# Mutation series of a minibinder against a DUF4399 domain-containing protein

The target is a DUF4399 domain-containing protein from Nitrospinota.

Target sequence: MKKFVQTSLLIPFLFAMGCAAQSGGMAGGEPPKVSAPAPQASVSQPGLTITQPRTMSDVPNEFEVCMDIQGYVVEPAKNGVNAGKGHHHLLVDVGLPADLSQPLAKDEHHIHMGDGSTCKTLKLDNGQHTITAVFAQGNHVPYNPPVTAAITVKVGPAS

Starting minibinder sequence: PYYFQVDDLDSDDEVLFVLDPEKGTLTVFSYDEDDENNGPKTYELDDSWKSITEKYTSKLGENLKVFLDGVELSSIEEMLDKMEELIQ

Predicted starting complex, target first:
Amino acid sequence: MKKFVQTSLLIPFLFAMGCAAQSGGMAGGEPPKVSAPAPQASVSQPGLTITQPRTMSDVPNEFEVCMDIQGYVVEPAKNGVNAGKGHHHLLVDVGLPADLSQPLAKDEHHIHMGDGSTCKTLKLDNGQHTITAVFAQGNHVPYNPPVTAAITVKVGPAS
Amino acid sequence: PYYFQVDDLDSDDEVLFVLDPEKGTLTVFSYDEDDENNGPKTYELDDSWKSITEKYTSKLGENLKVFLDGVELSSIEEMLDKMEELIQ
């Protein structure tokens, strides 16, 4: 079977006219008034973001991890399985399981936030750690496709 | 596999049973706030499945909500009846 799909389309010029703020009645030329800064990658888009700490930052042995999610509603696990709703898990130094039909566990590397909280304090040994946030259904099974975000932190004692 | 979720409405504790009759296993996931190292335990299905299940549910309180694959069941007793049917 041959892939006969030819998506030819042209999307010519993209130009990020992303700063086109119309300042009331200006007719041409460069708008002198307010040049809104170009939106960062932080514009609201569907998905999960770890809002703190920043990736590759230095953090103490005890620190808070916070998430924000767009396009979903956070609720406690005890509400059951409800479409578009769920709760967070944090995976420390481990990746998402290959079989997304499996529930996420709760153990040393798998932190459960089943009360519907959006921040969790972690206590980690010195060194570099990877933290992956995963948004899961009420039965702790991830969404498919997965809704995740990941950061790396450098953990060390506070001075 | 079949996903039986038992939630304690007063404590946020939960136990999730994954029953897989084709593999012949019962895997138990505990979400107990007081036990950080209670990772999942997999049991081979044999005559002890009911006592194993009741061991975990007995750690929960009296005000429970029970689901099979996201559909609420009326009681632990209904859950055990469903599990027995599927293990046949």

All structures and changes in binding described here are computational predictions rather than laboratory measurements.

## 1. p.Tyr31Trp and p.Phe67Ser

Introducing p.Tyr31Trp and p.Phe67Ser into the starting design, the first baseline, gives a large predicted loss of affinity. In the baseline, binder Tyr31 on strand 3 hydrogen-bonds to the backbone of target Leu104 and rests against target Lys106, His112 and His140. Binder Phe67 on strand 5 covers target Gly80.

The variant cannot be placed reliably on the target. Tryptophan is bulkier than tyrosine and lacks its hydroxyl, while serine removes an aromatic surface, so either mutation could be responsible. Neither is kept.

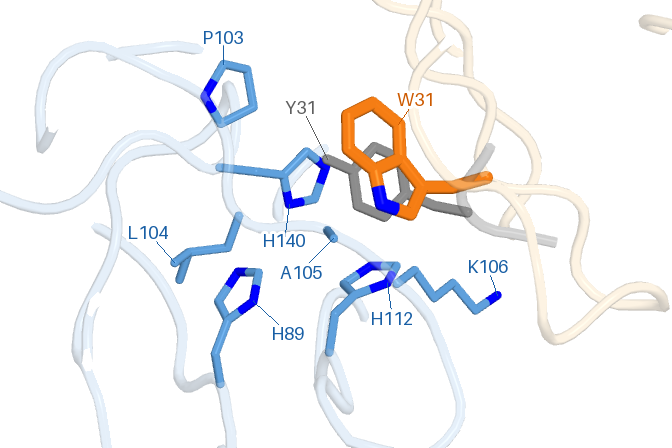
Close-up of p.Tyr31Trp, with the old side chain in gray, the new one in orange, and target residues including Leu104, Lys106, His112 and His140 in blue. Dashes in these pictures mark polar contacts in a single prediction; the text goes by what most predictions agree on, which may be fewer bonds.

## 2. p.Tyr31Val and p.Asp32Gly

With p.Tyr31Val and p.Asp32Gly, predicted affinity is much lower, and the baseline stands. No dependable binding arrangement emerges. Valine has neither the reach nor the hydroxyl of binder Tyr31. The adjacent loop residue, Asp32, hydrogen-bonds to target Lys106 through its backbone; glycine could do the same but may loosen the loop. The two effects cannot be separated.

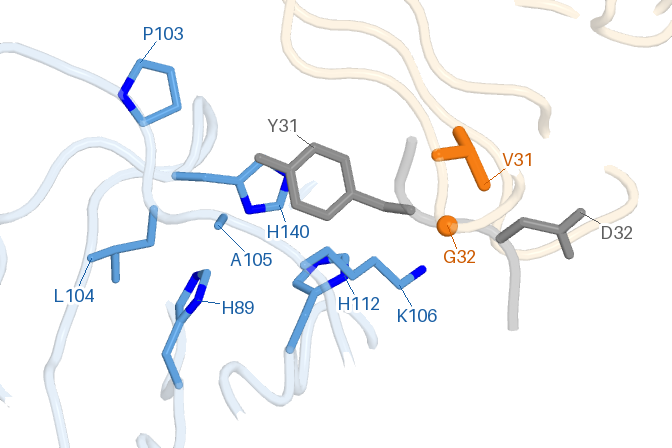
The p.Tyr31Val and p.Asp32Gly sites, with target Leu104, Lys106, His112 and His140.

## 3. p.Leu16Val

The mutation p.Leu16Val yields a predicted gain and enters the baseline. On binder strand 2, Leu16 lies against target Pro103, whereas the shorter valine only grazes target Pro103, Asn139 and His140. Elsewhere, binder Gln5 gains a hydrogen bond to the backbone of target Ala77, and binder Asn38 forms a backbone-to-backbone bond with target Lys106. Binder Phe29 loses contact with target Leu104. A smaller side chain may let the sheet settle so that surrounding polar groups pair better.

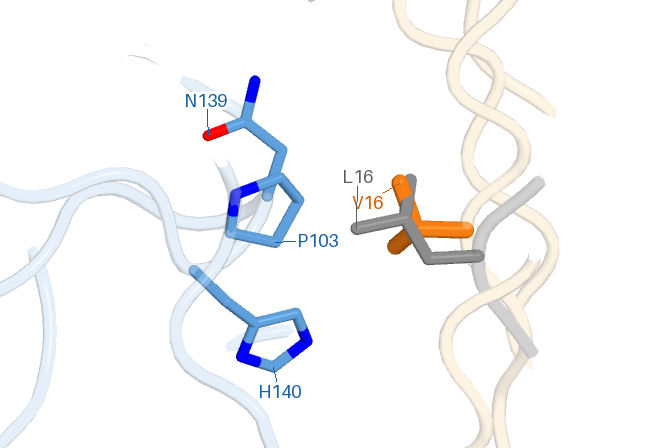
The p.Leu16Val site beside target Pro103, Asn139 and His140.

## 4. p.Gln5Tyr

Predicted affinity falls steeply with p.Gln5Tyr, which is discarded. Binder Gln5, on strand 1, hydrogen-bonds to the backbones of target Ala77 and Gly138 and touches target Asn139, bridging two separate stretches of the target chain. The tyrosine variant has no well-defined placement. A flexible amide can both donate and accept hydrogen bonds, and a large, rigid phenol probably cannot reproduce that geometry in the same space.

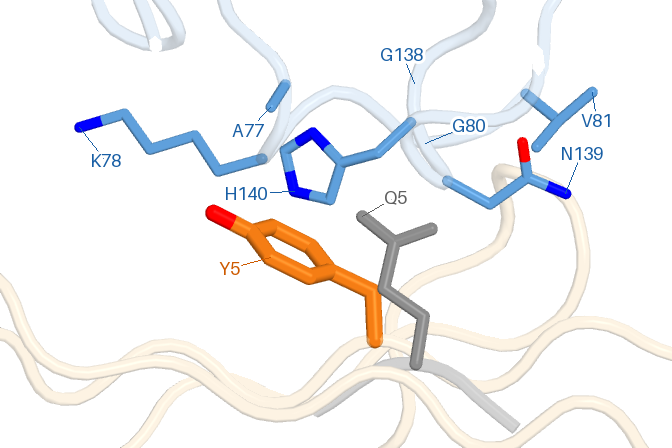
View of p.Gln5Tyr with target Ala77, Lys78, Gly138 and Asn139.

## 5. p.Tyr3Thr and p.Tyr31Gln

Combining p.Tyr3Thr with p.Tyr31Gln causes a large predicted loss, leaving the baseline unchanged. Binder Tyr3, on strand 1, hydrogen-bonds to the backbone of target Ser101 and leans on that residue and target Val141. Threonine is probably too short to do this, and glutamine at binder position 31 offers no ring to the target histidines. The modelled complex is too uncertain to assign new contacts. All three replacements of Tyr31 accompany large losses, although each comes with a second mutation.

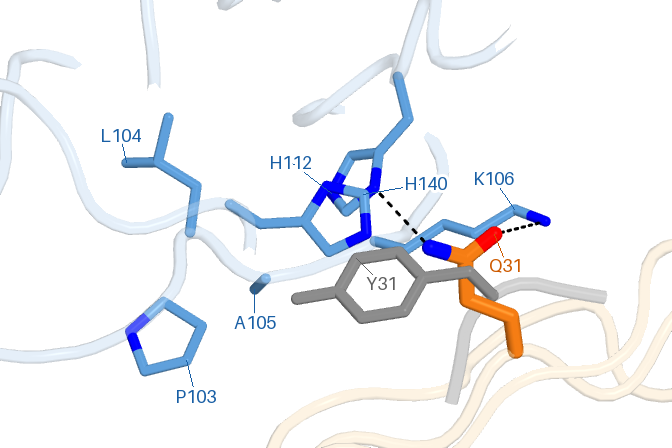
View of p.Tyr31Gln with target Leu104, Lys106, His112 and His140.

## 6. p.Glu33Val and p.Gly70Ser

The loop mutations p.Glu33Val and p.Gly70Ser lower predicted affinity sharply and are not retained. Binder Glu33 has no consistent target contact in this baseline, and valine merely brushes target Lys106. Binder Gly70 lightly touches target Val81, while serine makes no stable contact.

The binder also shifts as a whole: its Asp7 and Leu9 leave target Lys78, and its Asn38 loses the backbone bond to target Lys106. Altered loop conformations may displace both regions, but the local contacts do not show which mutation is responsible.

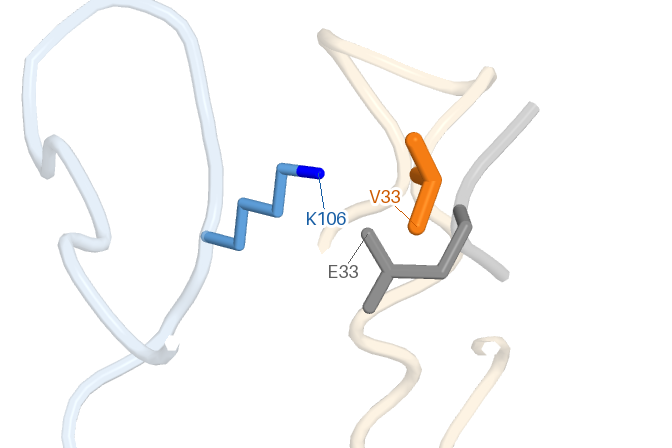
The p.Glu33Val site near target Lys106, with the old binder overlaid on the new pose.

## 7. p.Asn38Arg

A predicted loss follows p.Asn38Arg, so the baseline keeps asparagine. The backbone bond between this binder loop position and target Lys106 disappears, leaving arginine in marginal contact with target Lys106 and Asp107. Binder Asp35 also loses its backbone hydrogen bond to that lysine. A long, positive side chain close to a target lysine may unsettle the loop that holds it.

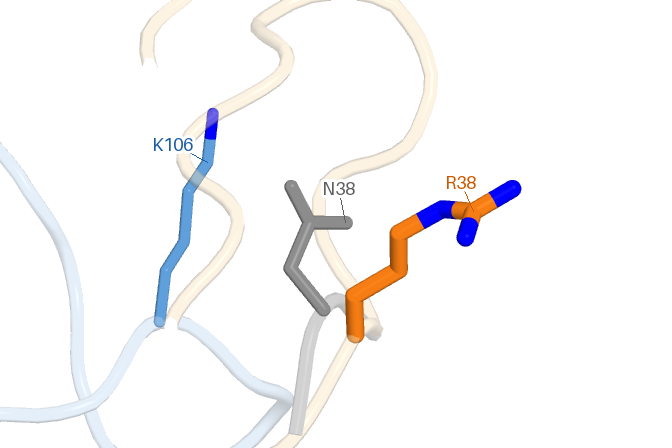
The p.Asn38Arg site beside target Lys106.

## 8. p.Asn38Glu

Predicted affinity is essentially unchanged by p.Asn38Glu, which is not adopted. Like arginine, glutamate gives up the backbone bond to target Lys106 and only skims that residue, but here the bond from binder Asp35 survives. The bond at binder position 38 therefore appears dispensable by itself. The arginine result more likely reflects its charge or the wider disturbance of the loop.

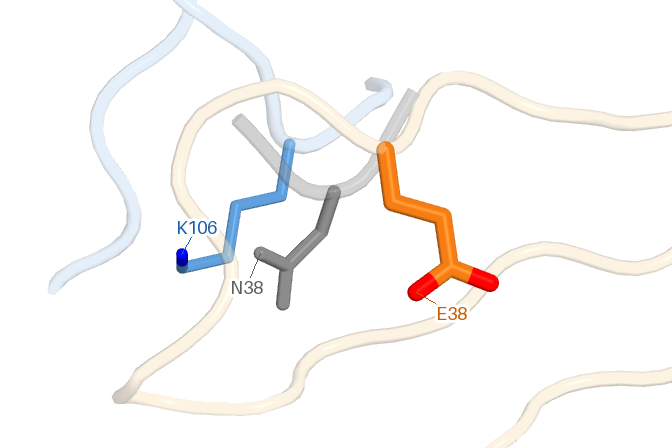
The p.Asn38Glu site beside target Lys106.

## 9. p.Glu14Asp and p.Asp35Glu

Together, p.Glu14Asp and p.Asp35Glu raise predicted affinity, and both join the baseline. Each preserves the negative charge while changing side-chain length. On binder strand 2, Asp14 touches and hydrogen-bonds to target His140, as glutamate does. In the binder loop, Glu35 retains the backbone bond to target Lys106.

The new contacts arise nearby: binder Val16 now sits against target Pro103 and Asn139, and binder Glu33 hydrogen-bonds to target His112. This suggests a closer overall fit, which cannot be credited to either mutation alone.

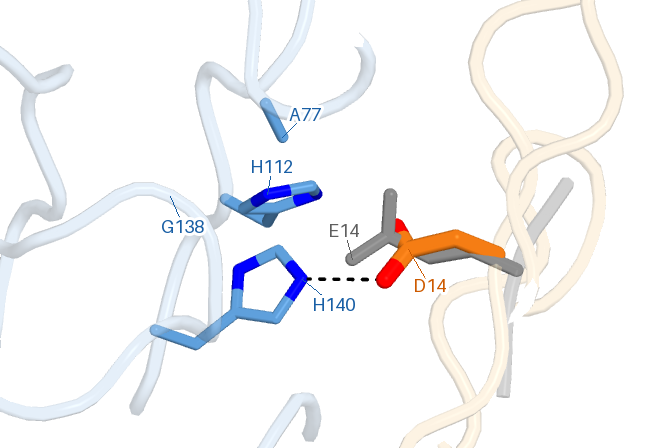
View of p.Glu14Asp with target Ala77, His112, Gly138 and His140.

## 10. p.Glu33Phe and p.Phe67Tyr

The pair p.Glu33Phe and p.Phe67Tyr gives a predicted loss and is set aside. Phenylalanine at binder position 33 trades the hydrogen bond to target His112 for a glancing contact with target Lys106. Binder Glu36 parts from target Glu108, removing both a packing contact and a close approach of like charges. Binder Tyr67 still covers target Gly80, so the loop mutation is the likelier cause, though this trial does not isolate it.

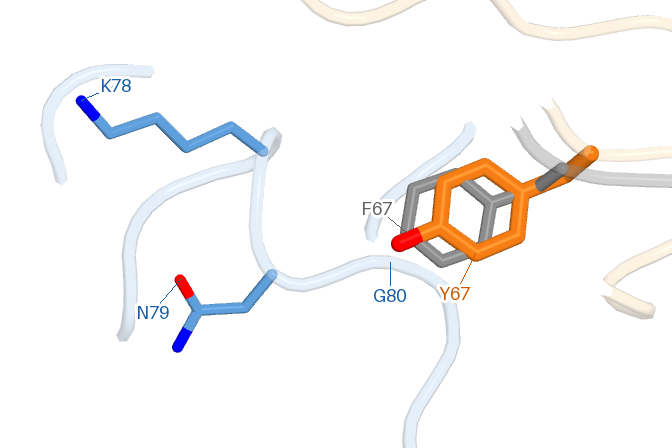
View of p.Phe67Tyr with target Lys78, Asn79 and Gly80.

## 11. p.Glu54Leu

With p.Glu54Leu, predicted affinity is far lower, and the baseline is retained. Neither side chain at this position in binder helix 1 contacts the target consistently, yet the binder moves. Its Leu9 loses both packing and a backbone hydrogen bond with target Lys78, and its Phe67 leaves target Gly80. New salt bridges, from binder Asp12 to target Lys78 and from binder Lys23 to target Asp99, evidently do not compensate. The contacts do not explain why this mutation causes the shift.

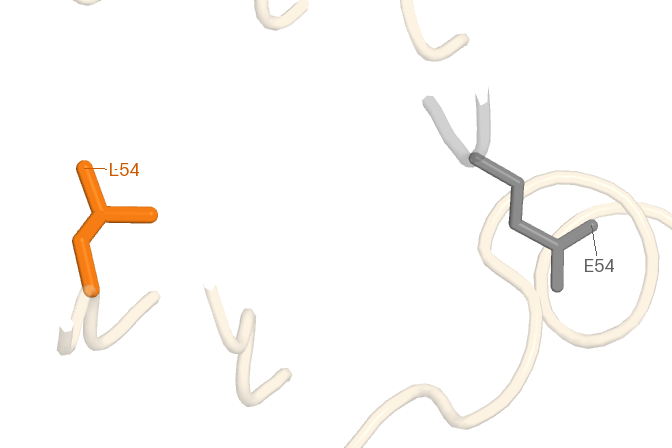
The p.Glu54Leu site, with the old binder overlaid on the new pose and no target residue near enough to draw.

## 12. p.Asp32Glu

The mutation p.Asp32Glu makes no appreciable difference to predicted affinity and is not carried forward. Both versions of this binder loop residue hydrogen-bond to target Lys106 through the main chain, which plausibly explains why a longer acidic side chain matters so little.

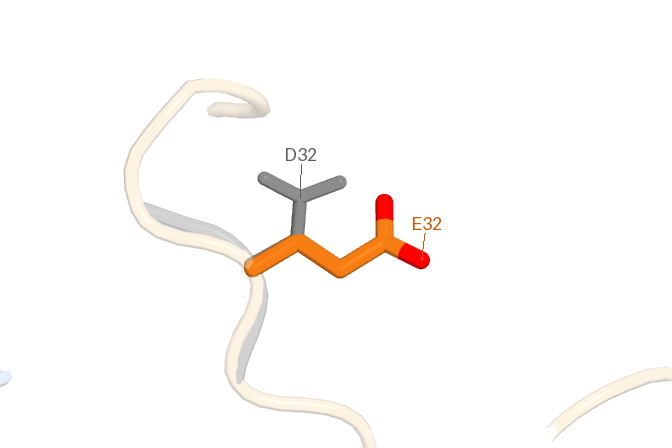
The p.Asp32Glu site, with no target residue near enough to draw.

## 13. p.Asp14His and p.Phe67Gln

A large predicted loss results from p.Asp14His with p.Phe67Gln, and both are dropped. Binder His14 still touches and hydrogen-bonds to target His140. Binder Gln67 only skims target residues Lys78 to Val81, where phenylalanine lies against Gly80.

Binder Leu9 loses its backbone bond to target Lys78, and binder Val16 separates from target Asn139. Meanwhile, binder Tyr3 and Phe29 gain packing with target Pro103 and Ala105, respectively, binder Gln5 bonds to the backbone of target Asn139, and binder Asp12 moves away from the like-charged target Asp115. These seemingly favorable changes do not rescue the variant. Removing the ring at binder position 67 may be costly, but the bulk and altered charge of His14 could also contribute.

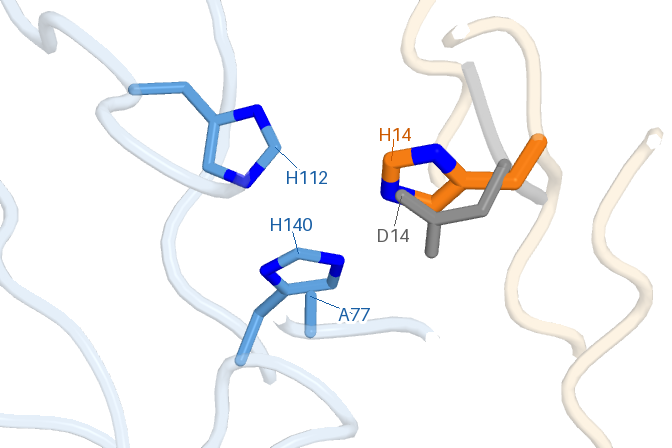
View of p.Asp14His with target Ala77, His112 and His140.

## 14. p.Phe29Tyr

Predicted affinity holds level with p.Phe29Tyr, so phenylalanine stays. Either ring on binder strand 3 rests against target Pro103, and the tyrosine hydroxyl adds a hydrogen bond to target Gln102. That bond may do little more than replace those the two groups would otherwise make with water.

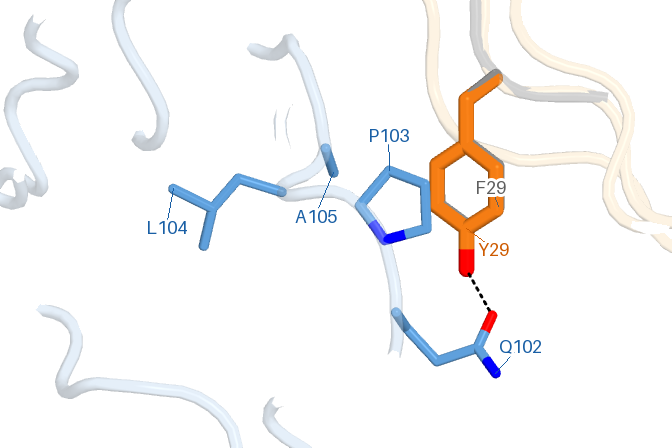
The p.Phe29Tyr site with target Gln102, Pro103, Leu104 and Ala105.

## 15. p.Asp7Ala

The p.Asp7Ala variant has higher predicted affinity and becomes the baseline. On binder strand 1, aspartate lies against target Lys78 without forming a salt bridge, and alanine preserves that contact. The contacts alone thus do not account for the gain. One possibility is that a methyl group suits the hydrocarbon part of the lysine and avoids the cost of partly burying a carboxylate. Aspartate is also generally poorly suited to strands.

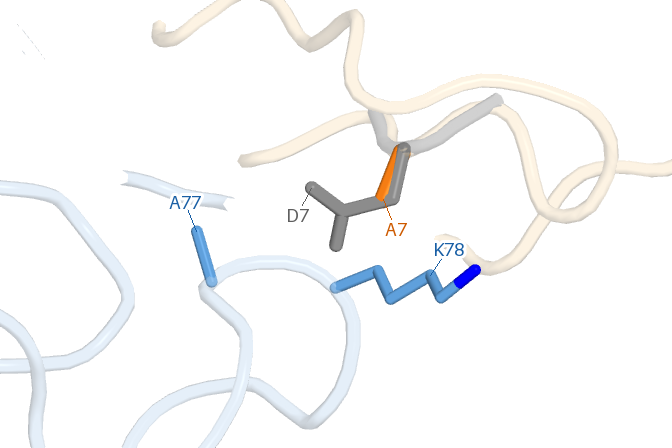
The p.Asp7Ala site beside target Ala77 and Lys78.

## 16. p.Phe67Tyr

On its own, p.Phe67Tyr leaves predicted affinity about the same and is not kept. Binder Tyr67 covers target Asn79 and Gly80, as phenylalanine does in this baseline, and adds hydrogen bonds to the backbones of target Lys78 and Asn79 without evident benefit. This tolerance points toward p.Glu33Phe as the source of the loss in trial 10, although the two baselines differ at binder position 7.

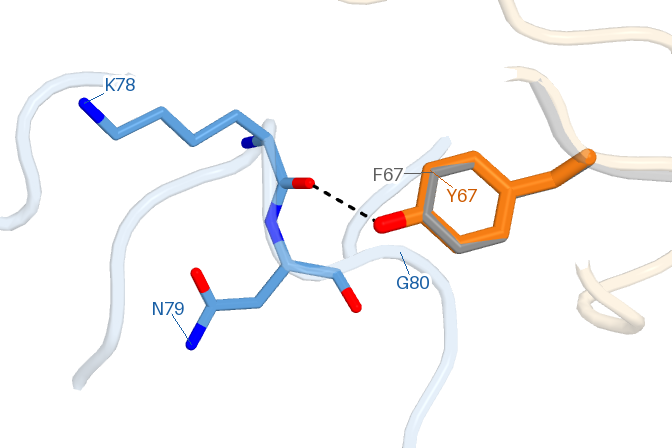
The p.Phe67Tyr site beside target Lys78, Asn79 and Gly80.

## 17. p.Glu33Lys

The charge reversal p.Glu33Lys brings neither a predicted gain nor a loss, and the baseline stands. Binder Lys33 gives up the hydrogen bond to target His112 and lightly touches target Lys106, while binder Asp12 gains contact with target Lys78. Neither that bond nor the negative charge appears essential. Because valine and phenylalanine here both accompany losses, this loop position may simply prefer a flexible, hydrophilic residue, though neither was tested alone.

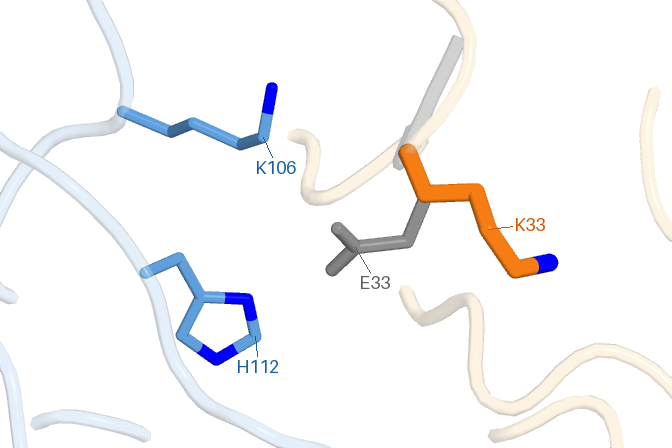
View of p.Glu33Lys with target Lys106 and His112.

## 18. p.Phe67Trp

With p.Phe67Trp, predicted affinity is comparable to that of the baseline, which remains in place. The larger ring keeps the contacts with target Asn79 and Gly80 and extends to target Lys78, to which binder Ser11 also gains a backbone hydrogen bond. Phenylalanine, tyrosine and tryptophan perform alike, suggesting that an aromatic face over the exposed backbone around the target glycine is sufficient.

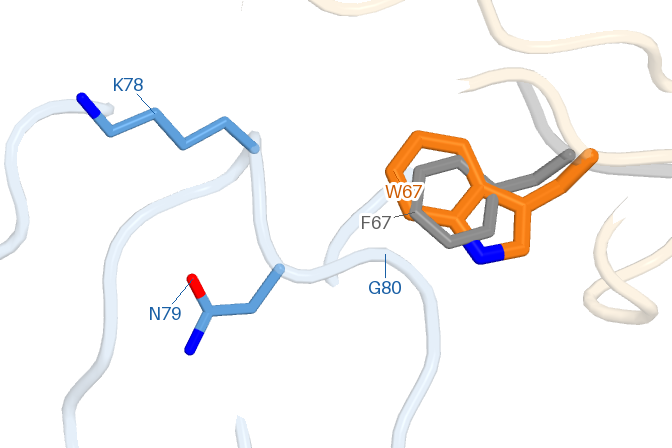
View of p.Phe67Trp with target Lys78, Asn79 and Gly80.

## Final design

The best design is the baseline set in trial 15. It carries p.Asp7Ala, p.Glu14Asp, p.Leu16Val and p.Asp35Glu, its interface is modelled with confidence, and its predicted affinity is much higher than that of the starting design.

Final sequence: PYYFQVADLDSDDDVVFVLDPEKGTLTVFSYDEDEENNGPKTYELDDSWKSITEKYTSKLGENLKVFLDGVELSSIEEMLDKMEELIQ

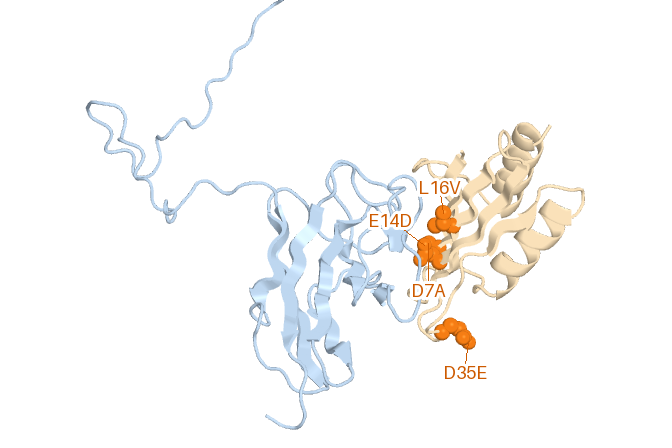
The whole final complex, with the target in pale blue, the binder in pale orange and the side chains that differ from the start as orange spheres.

## What the target wants from a binder

The predictions favor a binder sheet whose side chains reach exposed target backbone. Binder Gln5 bridges target Ala77 and Gly138, while binder Tyr3 and Tyr31 combine ring packing with bonds to target Ser101 and Leu104, respectively. The evidence for both tyrosines comes only from paired mutations.

Compact residues are favored alongside them: binder Ala7 against target Lys78, and binder Val16 against target Pro103 and Asn139. Binder Asp14, facing target His140, is favored together with binder Glu35. Aromatic rings suit binder position 29, over target Pro103, and position 67, over target Gly80, where extra hydrogen bonds bring no clear predicted gain. The acidic binder loop spanning positions 32 to 38 holds target Lys106 mainly through its backbone and tolerates several polar replacements.

The predictions disfavor tyrosine at binder position 5, arginine at 38 and leucine at 54, even though the last lies outside the interface. With less certainty, they also argue against replacing binder Tyr31, placing hydrophobic residues at 33 or removing the ring at 67.